Interviewer: The target is the DUF721 domain-containing protein from Thermosipho, possibly just one domain of it: MKKLGEVFKEVAIKNKLFRKLYVNTISKEEFSNMIGKPFNEYCEVTNFLNGTLFIECDDNIYVTELNFFKEKIREELNKKIGFKAINKVVIKHRR

The starting minibinder is: SKEIREAIKSLAEIEKEAKEPDISKKEVVKLGKRLYKILFKMFGMSDRYLNTMISIFKEEVKELKEEAKNLLIDLAKKFKKIFKKLQ

The two are predicted to dock like this:
């Protein structure tokens, strides 16, 4: 039996709505796991749109810290997603 | 096998209900919840991912009801075929 993730990946490659659903779901959960506490209490993935993943943080200190890891975040999330879905990561202060 | 037969039946019901004319956003969300629950149970996936996927799907339905409905139809068809091959 194919794994669920393999079937979901196949659908996400071909269907824009499911791609948004799948990438958002994986990114929200895996980002939180990746950065751990305390970051995951103050920063969250808020959206994925047109290849861009949006992350919002409650404090500019966290924005500054995560910006240093922006490319690593993108690479690791794409690994978890299973294809290059994320082309850009934007990290903002939530106001 | 009993679980597979029940899953196939449920997916067929979801496909049929999703095809009803003038289906409401609330009903599309219900069908999505049913579909994703079936898939996550059959593949042994985490409830955390399930709950996140349902939450995001619910938001997508607000603006994209017809596209979300068509996605459910396509997913139901695809997984029904997969499960039938396992009988």
């Amino acid at each position: 039996m194919k794994k669920l993730g393999e079937v979901f990946k196949e659908v996400a490659i071909k269907n824009k709505l499911f791609r948004k659903l799948y990438v958002n779901t994986i990114s929200k959960e895996e980002f939180s796991n990746m950065i751990g506490k305390p970051f995951n209490e103050y920063c969250e993935v808020t959206n994925f749109l047109n290849g861009t993943l949006f992350i919002e943080c409650d404090d500019n200190i966290y924005v500054t810290e995560l910006n240093f890891f922006k490319e690593k975040i993108r690479e690791e999330l794409n690994k978890k997603i299973g294809f290059k879905a994320i082309n850009k990561v934007v990290i903002k202060h939530r106001r | 096998s009993k679980e597979i037969r029940e899953a196939i039946k449920s997916l067929a019901e979801i496909e049929k209900e999703a095809k009803e004319p003038d289906i409401s956003k609330k009903e599309v969300v219900k069908l999505g919840k049913r579909l994703y629950k079936i898939l996550f149970k059959m593949f042994g996936m985490s409830d955390r991912y399930l709950n996140t996927m349902i939450s995001i799907f619910k938001e997508e339905v607000k603006e994209l009801k017809e596209e979300a409905k068509n996605l459910l139809i396509d997913l139901a068809k695809k997984f029904k075929k997969i499960f039938k091959k396992l009988q």

Designer: Every structure and effect here comes from computational prediction, and none has been confirmed by experiment.

Interviewer: What's the predicted binding outcome of E60→L + L71→M + L75→R in the binder?

Designer: A large reduction, so the starting design remains the current lead. There, E60 hydrogen-bonds to the backbone of target L21, L71 rests against target L17 and F18, and L75 against target V11 and F18. The mutant has no reliable pose. Losing the hydrogen bond and putting a charge against a nonpolar patch could both hurt.

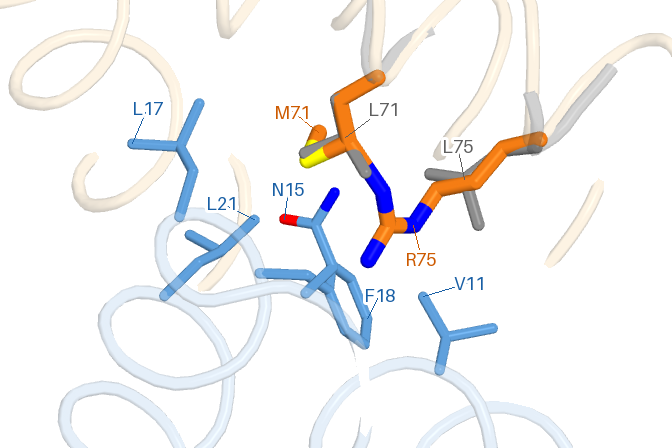
L75→R and L71→M overlaid on the earlier pose near target V11, L17 and F18, with old side chains gray, new ones orange and target residues blue. Each close-up shows one of several predicted models, with close polar atoms joined by dashes; the text follows the consensus of the predictions, so the two can differ.

Interviewer: Is the modelled effect of I56→L on affinity positive, negative or null?

Designer: Positive, and this becomes the current lead. Leucine keeps isoleucine's contacts with target N24, T25 and K28, but loses target L21, and a few contacts elsewhere disappear too. That doesn't explain the gain, though leucine generally suits a helix better than beta-branched isoleucine.

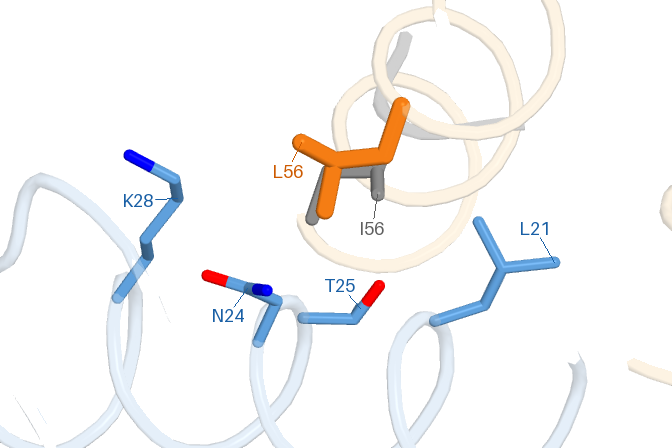
I56→L beside target L21, N24, T25 and K28.

Interviewer: With L35→I + Y49→P + I82→V, would you expect a stronger or weaker binder?

Designer: Neither; it's predicted to be comparable, and we keep the current lead. Binder Y49 lies against target T25, I26 and E29 and hydrogen-bonds to E30, whereas proline only grazes T25. Position 35 makes no lasting contact either way, and V82 still reaches target V7. The tyrosine seems dispensable, at least in this combination.

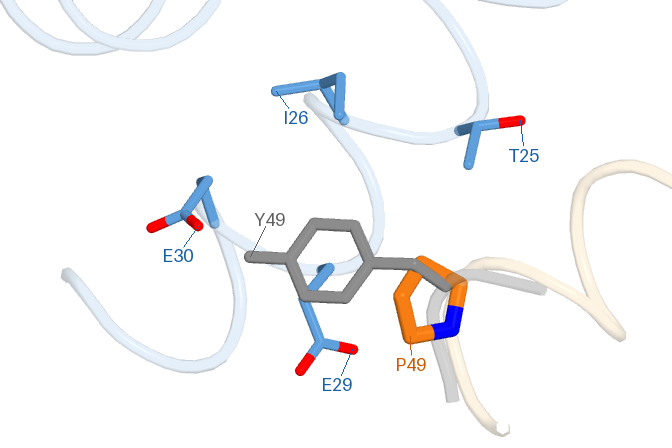
Y49→P near target T25, I26, E29 and E30.

Interviewer: Is Y49→R predicted to strengthen binding?

Designer: No, it stays about the same, so the mutation isn't kept. Arginine preserves tyrosine's packing and forms salt bridges with target E29 and E30. Meanwhile, binder R48 loses its salt bridge to E29 and binder T52 its hydrogen bond. The new interactions may simply replace old ones.

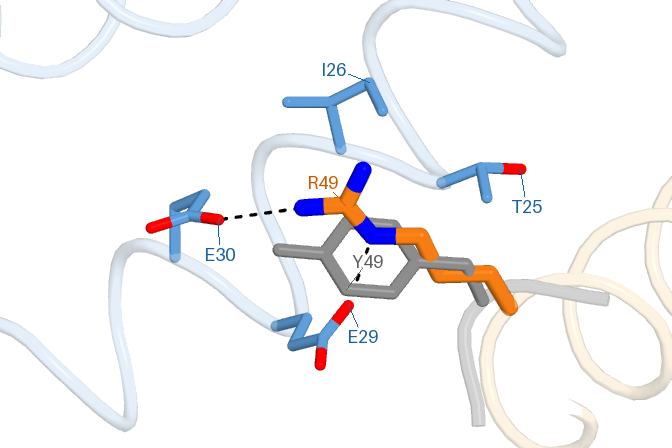
Y49→R with target T25, I26, E29 and E30.

Interviewer: Does F40→L + I82→F + L86→F push the computed affinity up or down?

Designer: Down, sharply, and the current lead stays. Binder F40 touches target F8, a contact leucine doesn't hold. F82 adds target K2 to its contact with V7, and F86 still meets target M1. Losing the aromatic pairing is a plausible cause, but the two new rings might also fit poorly.

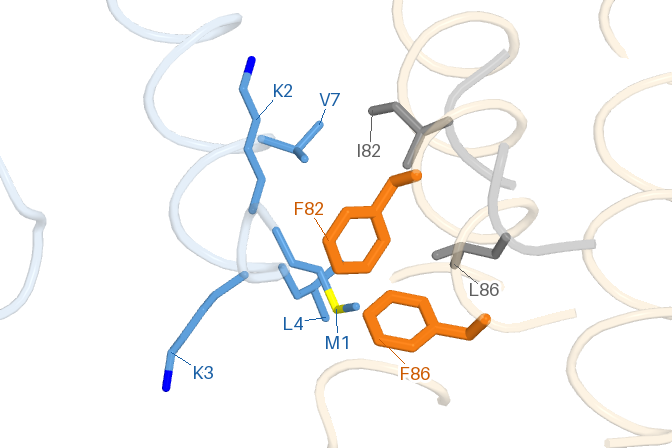
I82→F and L86→F near target M1, K2 and V7.

Interviewer: Compare F40→P + F43→I + L56→A + L75→A with the current lead. Which is predicted to bind more tightly?

Designer: The current lead, by far. Its F40 and F43 cover target F8 and L4, its L56 meets target N24, T25 and K28, and its L75 meets target V11 and F18. All four shrink, and proline may disrupt the second helix. With no dependable pose, I can't apportion the loss.

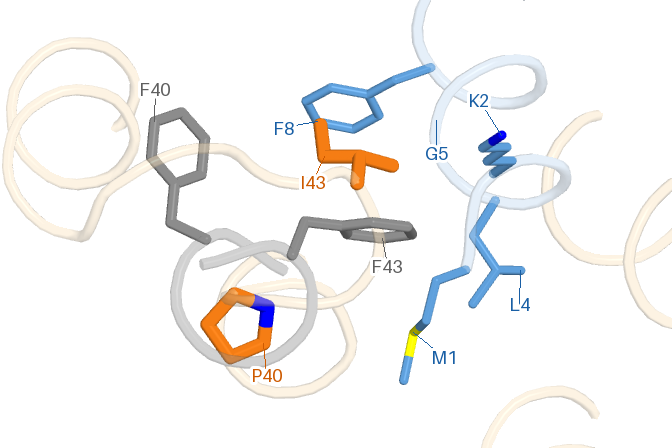
F43→I and F40→P near target L4 and F8.

Interviewer: What outcome is predicted for F40→Y + L56→N + E67→I + F79→I?

Designer: A large reduction in binding, so we discard it. In the current lead, F40 and F79 both touch target F8, F79 also meets V7, and E67 just brushes target L17. The mutant's placement is uncertain. Altering both rings around F8 may be costly, as may replacing leucine with polar asparagine against target T25 and K28.

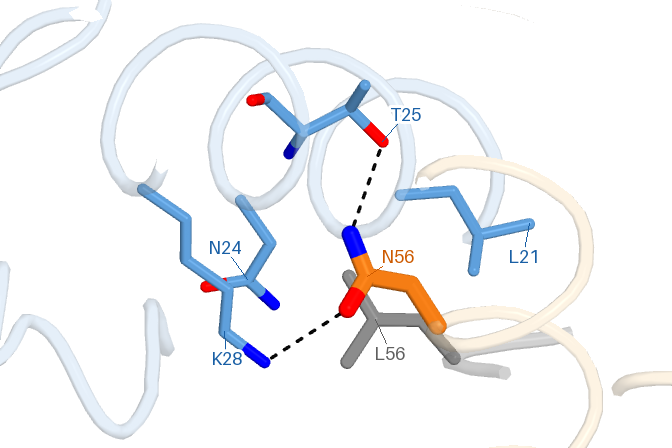
L56→N beside target N24, T25 and K28.

Interviewer: Is the expected effect of F40→L + E67→Q + L75→E + L86→Q positive, negative or null?

Designer: Strongly negative; the current lead stands. Position 40 again loses target F8, position 86 loses target M1, and position 75 keeps target F18 but loses V11. Position 67 still only skims target L17. Binder R48 gains a salt bridge with target E30, but that apparently can't offset weaker nonpolar packing and a carboxylate beside F18.

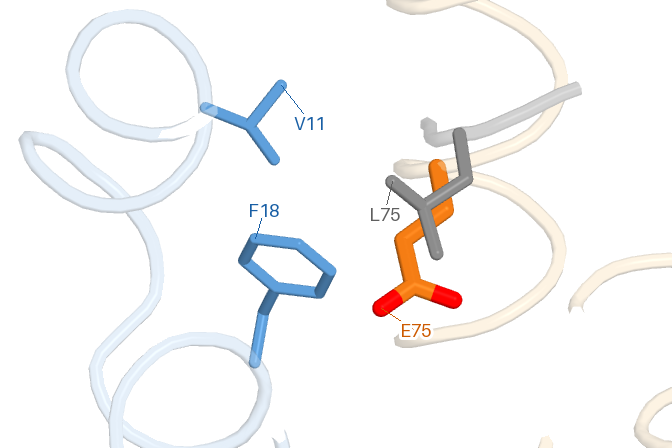
L75→E near target V11 and F18.

Interviewer: Would F57→S give a stronger or weaker binder in the model?

Designer: Much weaker, so F57 stays. Its ring sits against target L21, and with serine there the complex has no trustworthy pose. This single mutation shows that the position matters. A small polar side chain probably leaves a gap, whether at the interface or among the binder's own helices.

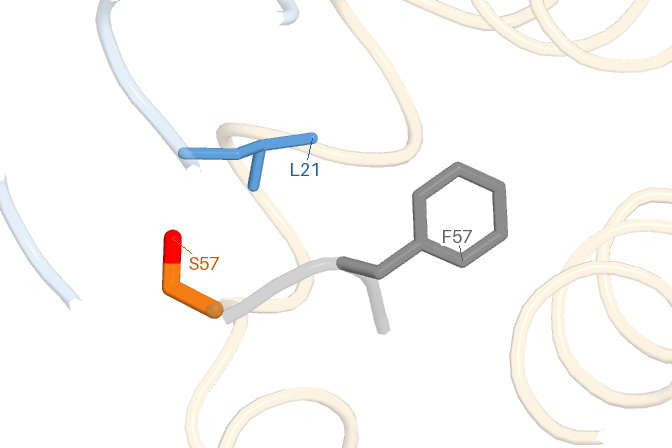
F57→S overlaid on the earlier pose beside target L21.

Interviewer: Does D74→E strengthen the predicted binding?

Designer: No, it's about the same, and we leave it out. Aspartate has no lasting target contact, while the longer glutamate hydrogen-bonds to target N15. Binder K78 also gains a salt bridge with target E10. Such polar contacts may do little more than replace interactions with water.

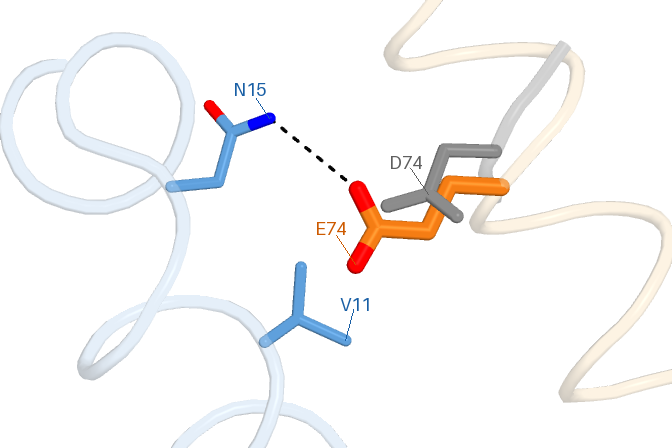
D74→E near target V11 and N15.

Interviewer: Would you expect R48→Q + T52→S + L71→K + K78→E to move affinity up or down?

Designer: Far down in the prediction, so the current lead holds. Its R48 and T52 both bond to target E29, its L71 covers target L17 and F18, and its K78 touches target V11. The mutant has no convincing pose. Removing the charge partner of E29 and placing lysine against nonpolar residues are both plausible causes.

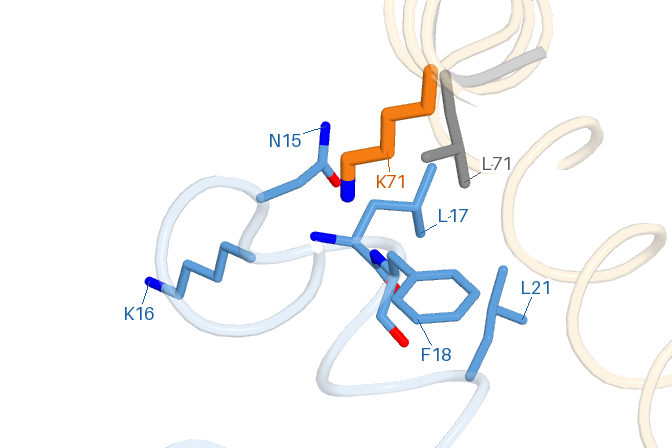
L71→K overlaid on the earlier pose near target L17 and F18.

Interviewer: Which is modelled to bind more tightly, R48→H + Y49→E + F57→I or the current lead?

Designer: The current lead, by a wide margin. The mutant can't be placed reliably. It replaces the arginine paired with target E29, puts a negative charge where tyrosine met target E29 and E30, and removes the ring beside target L21. Repulsion seems likely, but the change at 57 could matter as much.

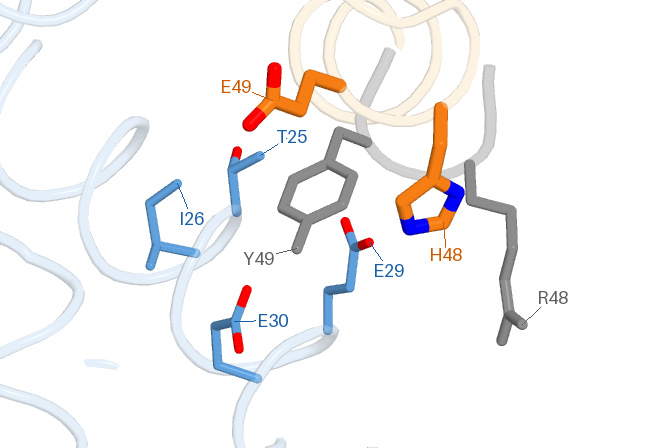
Y49→E and R48→H near target E29 and E30.

Interviewer: What's the predicted binding outcome of E20→K + F43→A + E63→K?

Designer: An improvement, and all three enter the current lead. Phenylalanine at 43 touched target L4; alanine touches both L4 and F8, and binder F79 regains L4. The smaller residue may let the helices settle closer. Binder position 20 stays off the interface, while binder K63 lies near target K20, a like charge. Binder F57 also loses target L21, hinting that its value is partly structural. No one mutation can be credited.

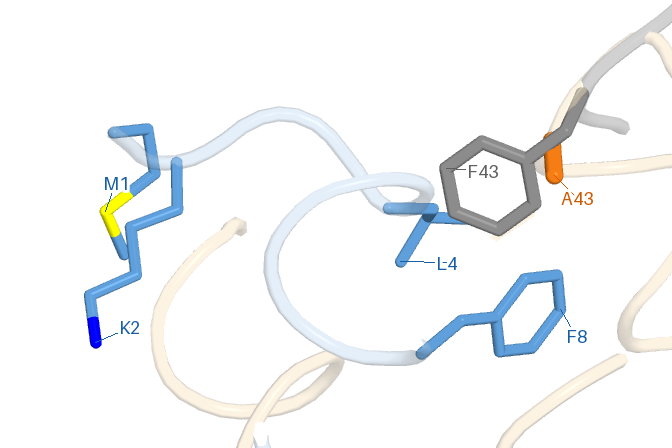
F43→A beside target L4 and F8.

Interviewer: Is the computed effect of Y36→F + L39→F + M53→N + I82→M positive, negative or null?

Designer: Very negative, so none is kept. Binder M53 lies against target L21 and Y22; asparagine gives those up for contact and a hydrogen bond with target T25. Position 36 stays marginal, F39 keeps target F8, and M82 adds target L4 while binder L86 loses target M1. I suspect the lost nonpolar cover at 53, though it isn't isolated.

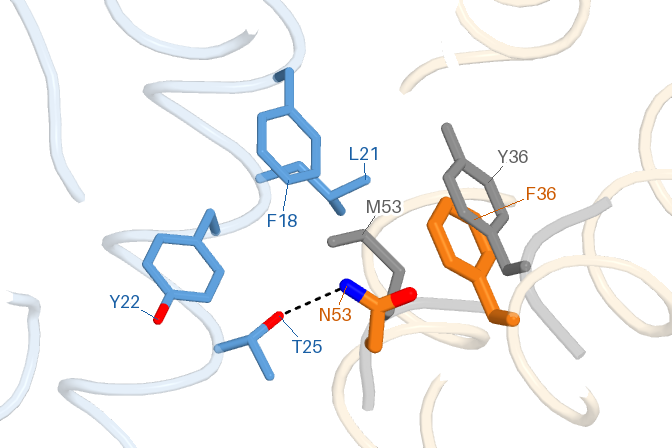
M53→N and Y36→F near target F18, L21, Y22 and T25.

Interviewer: With S55→R + L56→F + I82→V + L86→A, is the predicted binder stronger or weaker?

Designer: Stronger, making this the current lead. F56 meets target N24, T25 and K28 as leucine did, perhaps covering them more fully, and binder F57 regains target L21. The smaller V82 and A86 retain target V7 and M1. Unlike serine, R55 approaches target K28, which shouldn't help electrostatically. The gain belongs to the set.

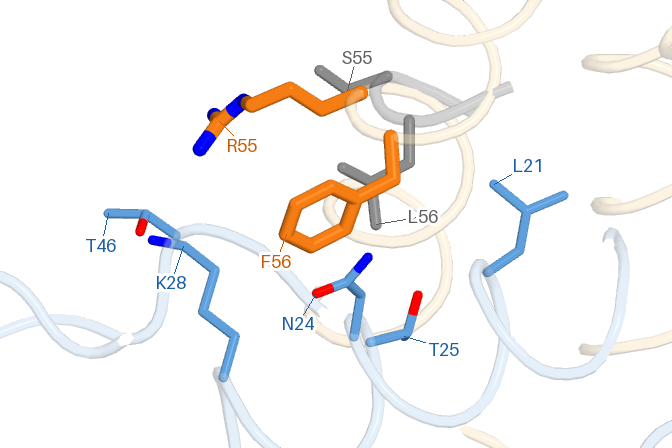
L56→F and S55→R near target N24, T25 and K28.

Interviewer: Is L75→V expected to strengthen binding?

Designer: No, predicted binding gets weaker, so leucine stays. Both side chains touch target F18, and binder D74 even gains a hydrogen bond to target N15, so the contacts alone don't explain it. Valine is shorter and less suited to a helix, and may fit F18 less snugly.

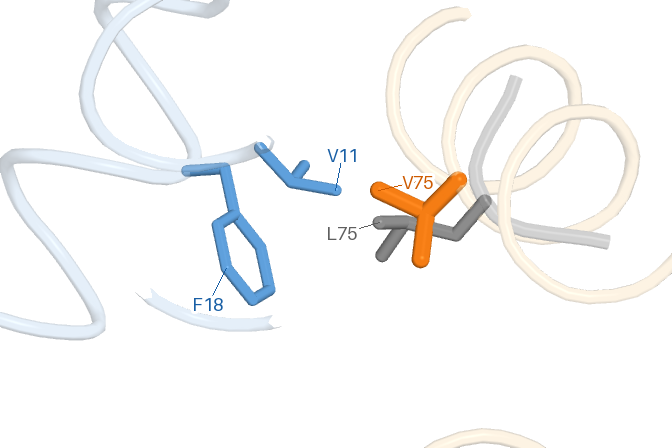
L75→V near target V11 and F18.

Interviewer: Does A43→E + R48→H + L75→Y + A86→L send the modelled affinity up or down?

Designer: Steeply down, and we keep the current lead. The mutant has no credible pose. It puts a charge where alanine met target L4 and F8, removes the arginine paired with target E29, and adds bulk beside target F18 and M1. Several of these could contribute.

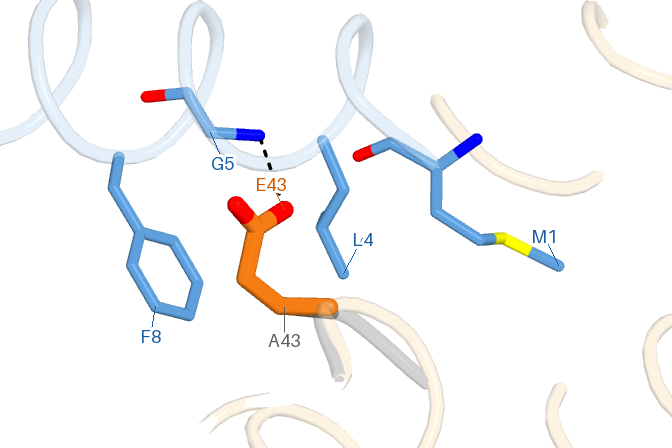
A43→E near target L4 and F8.

Interviewer: Which design comes out best overall?

Designer: The current lead, carrying E20→K + F43→A + S55→R + I56→F + E63→K + I82→V + L86→A. It has a confidently modelled interface and is predicted to bind far better than the starting design: SKEIREAIKSLAEIEKEAKKPDISKKEVVKLGKRLYKILFKMAGMSDRYLNTMIRFFKEEVKKLKEEAKNLLIDLAKKFKKVFKKAQ

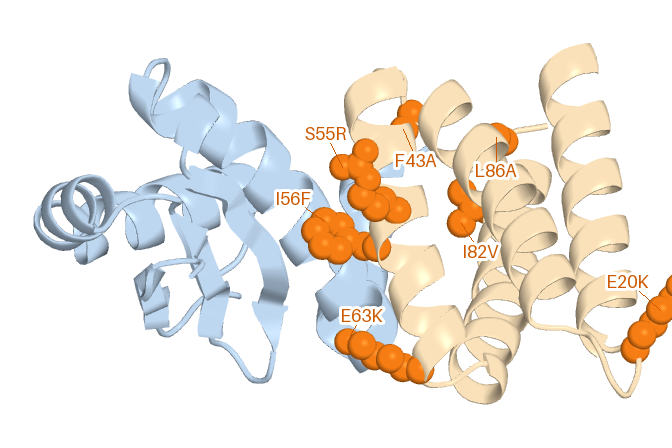
The final complex, with the target pale blue, the binder pale orange and side chains that differ from the start as orange spheres.

Interviewer: So what does this target want from a binder?

Designer: The predictions favor broad nonpolar coverage. Binder L39, F40 and F79 gather around target F8, binder L71 and L75 cover target F18, and binder M53 and F57 meet target L21. Single mutations support leucine over valine at 75, phenylalanine over serine at 57, and leucine over isoleucine at 56, where phenylalanine also does well in combination. Small nonpolar residues suffice at 43, 82 and 86.

At the polar edge, the favored designs keep R48 and T52 against target E29, though that evidence comes from combined mutations. Position 49 tolerates tyrosine or arginine, and extra polar bonds from 49 or 74 bring no predicted gain. The predictions argue against charges facing the nonpolar patches, replacing F40, and trading nonpolar packing for a hydrogen bond.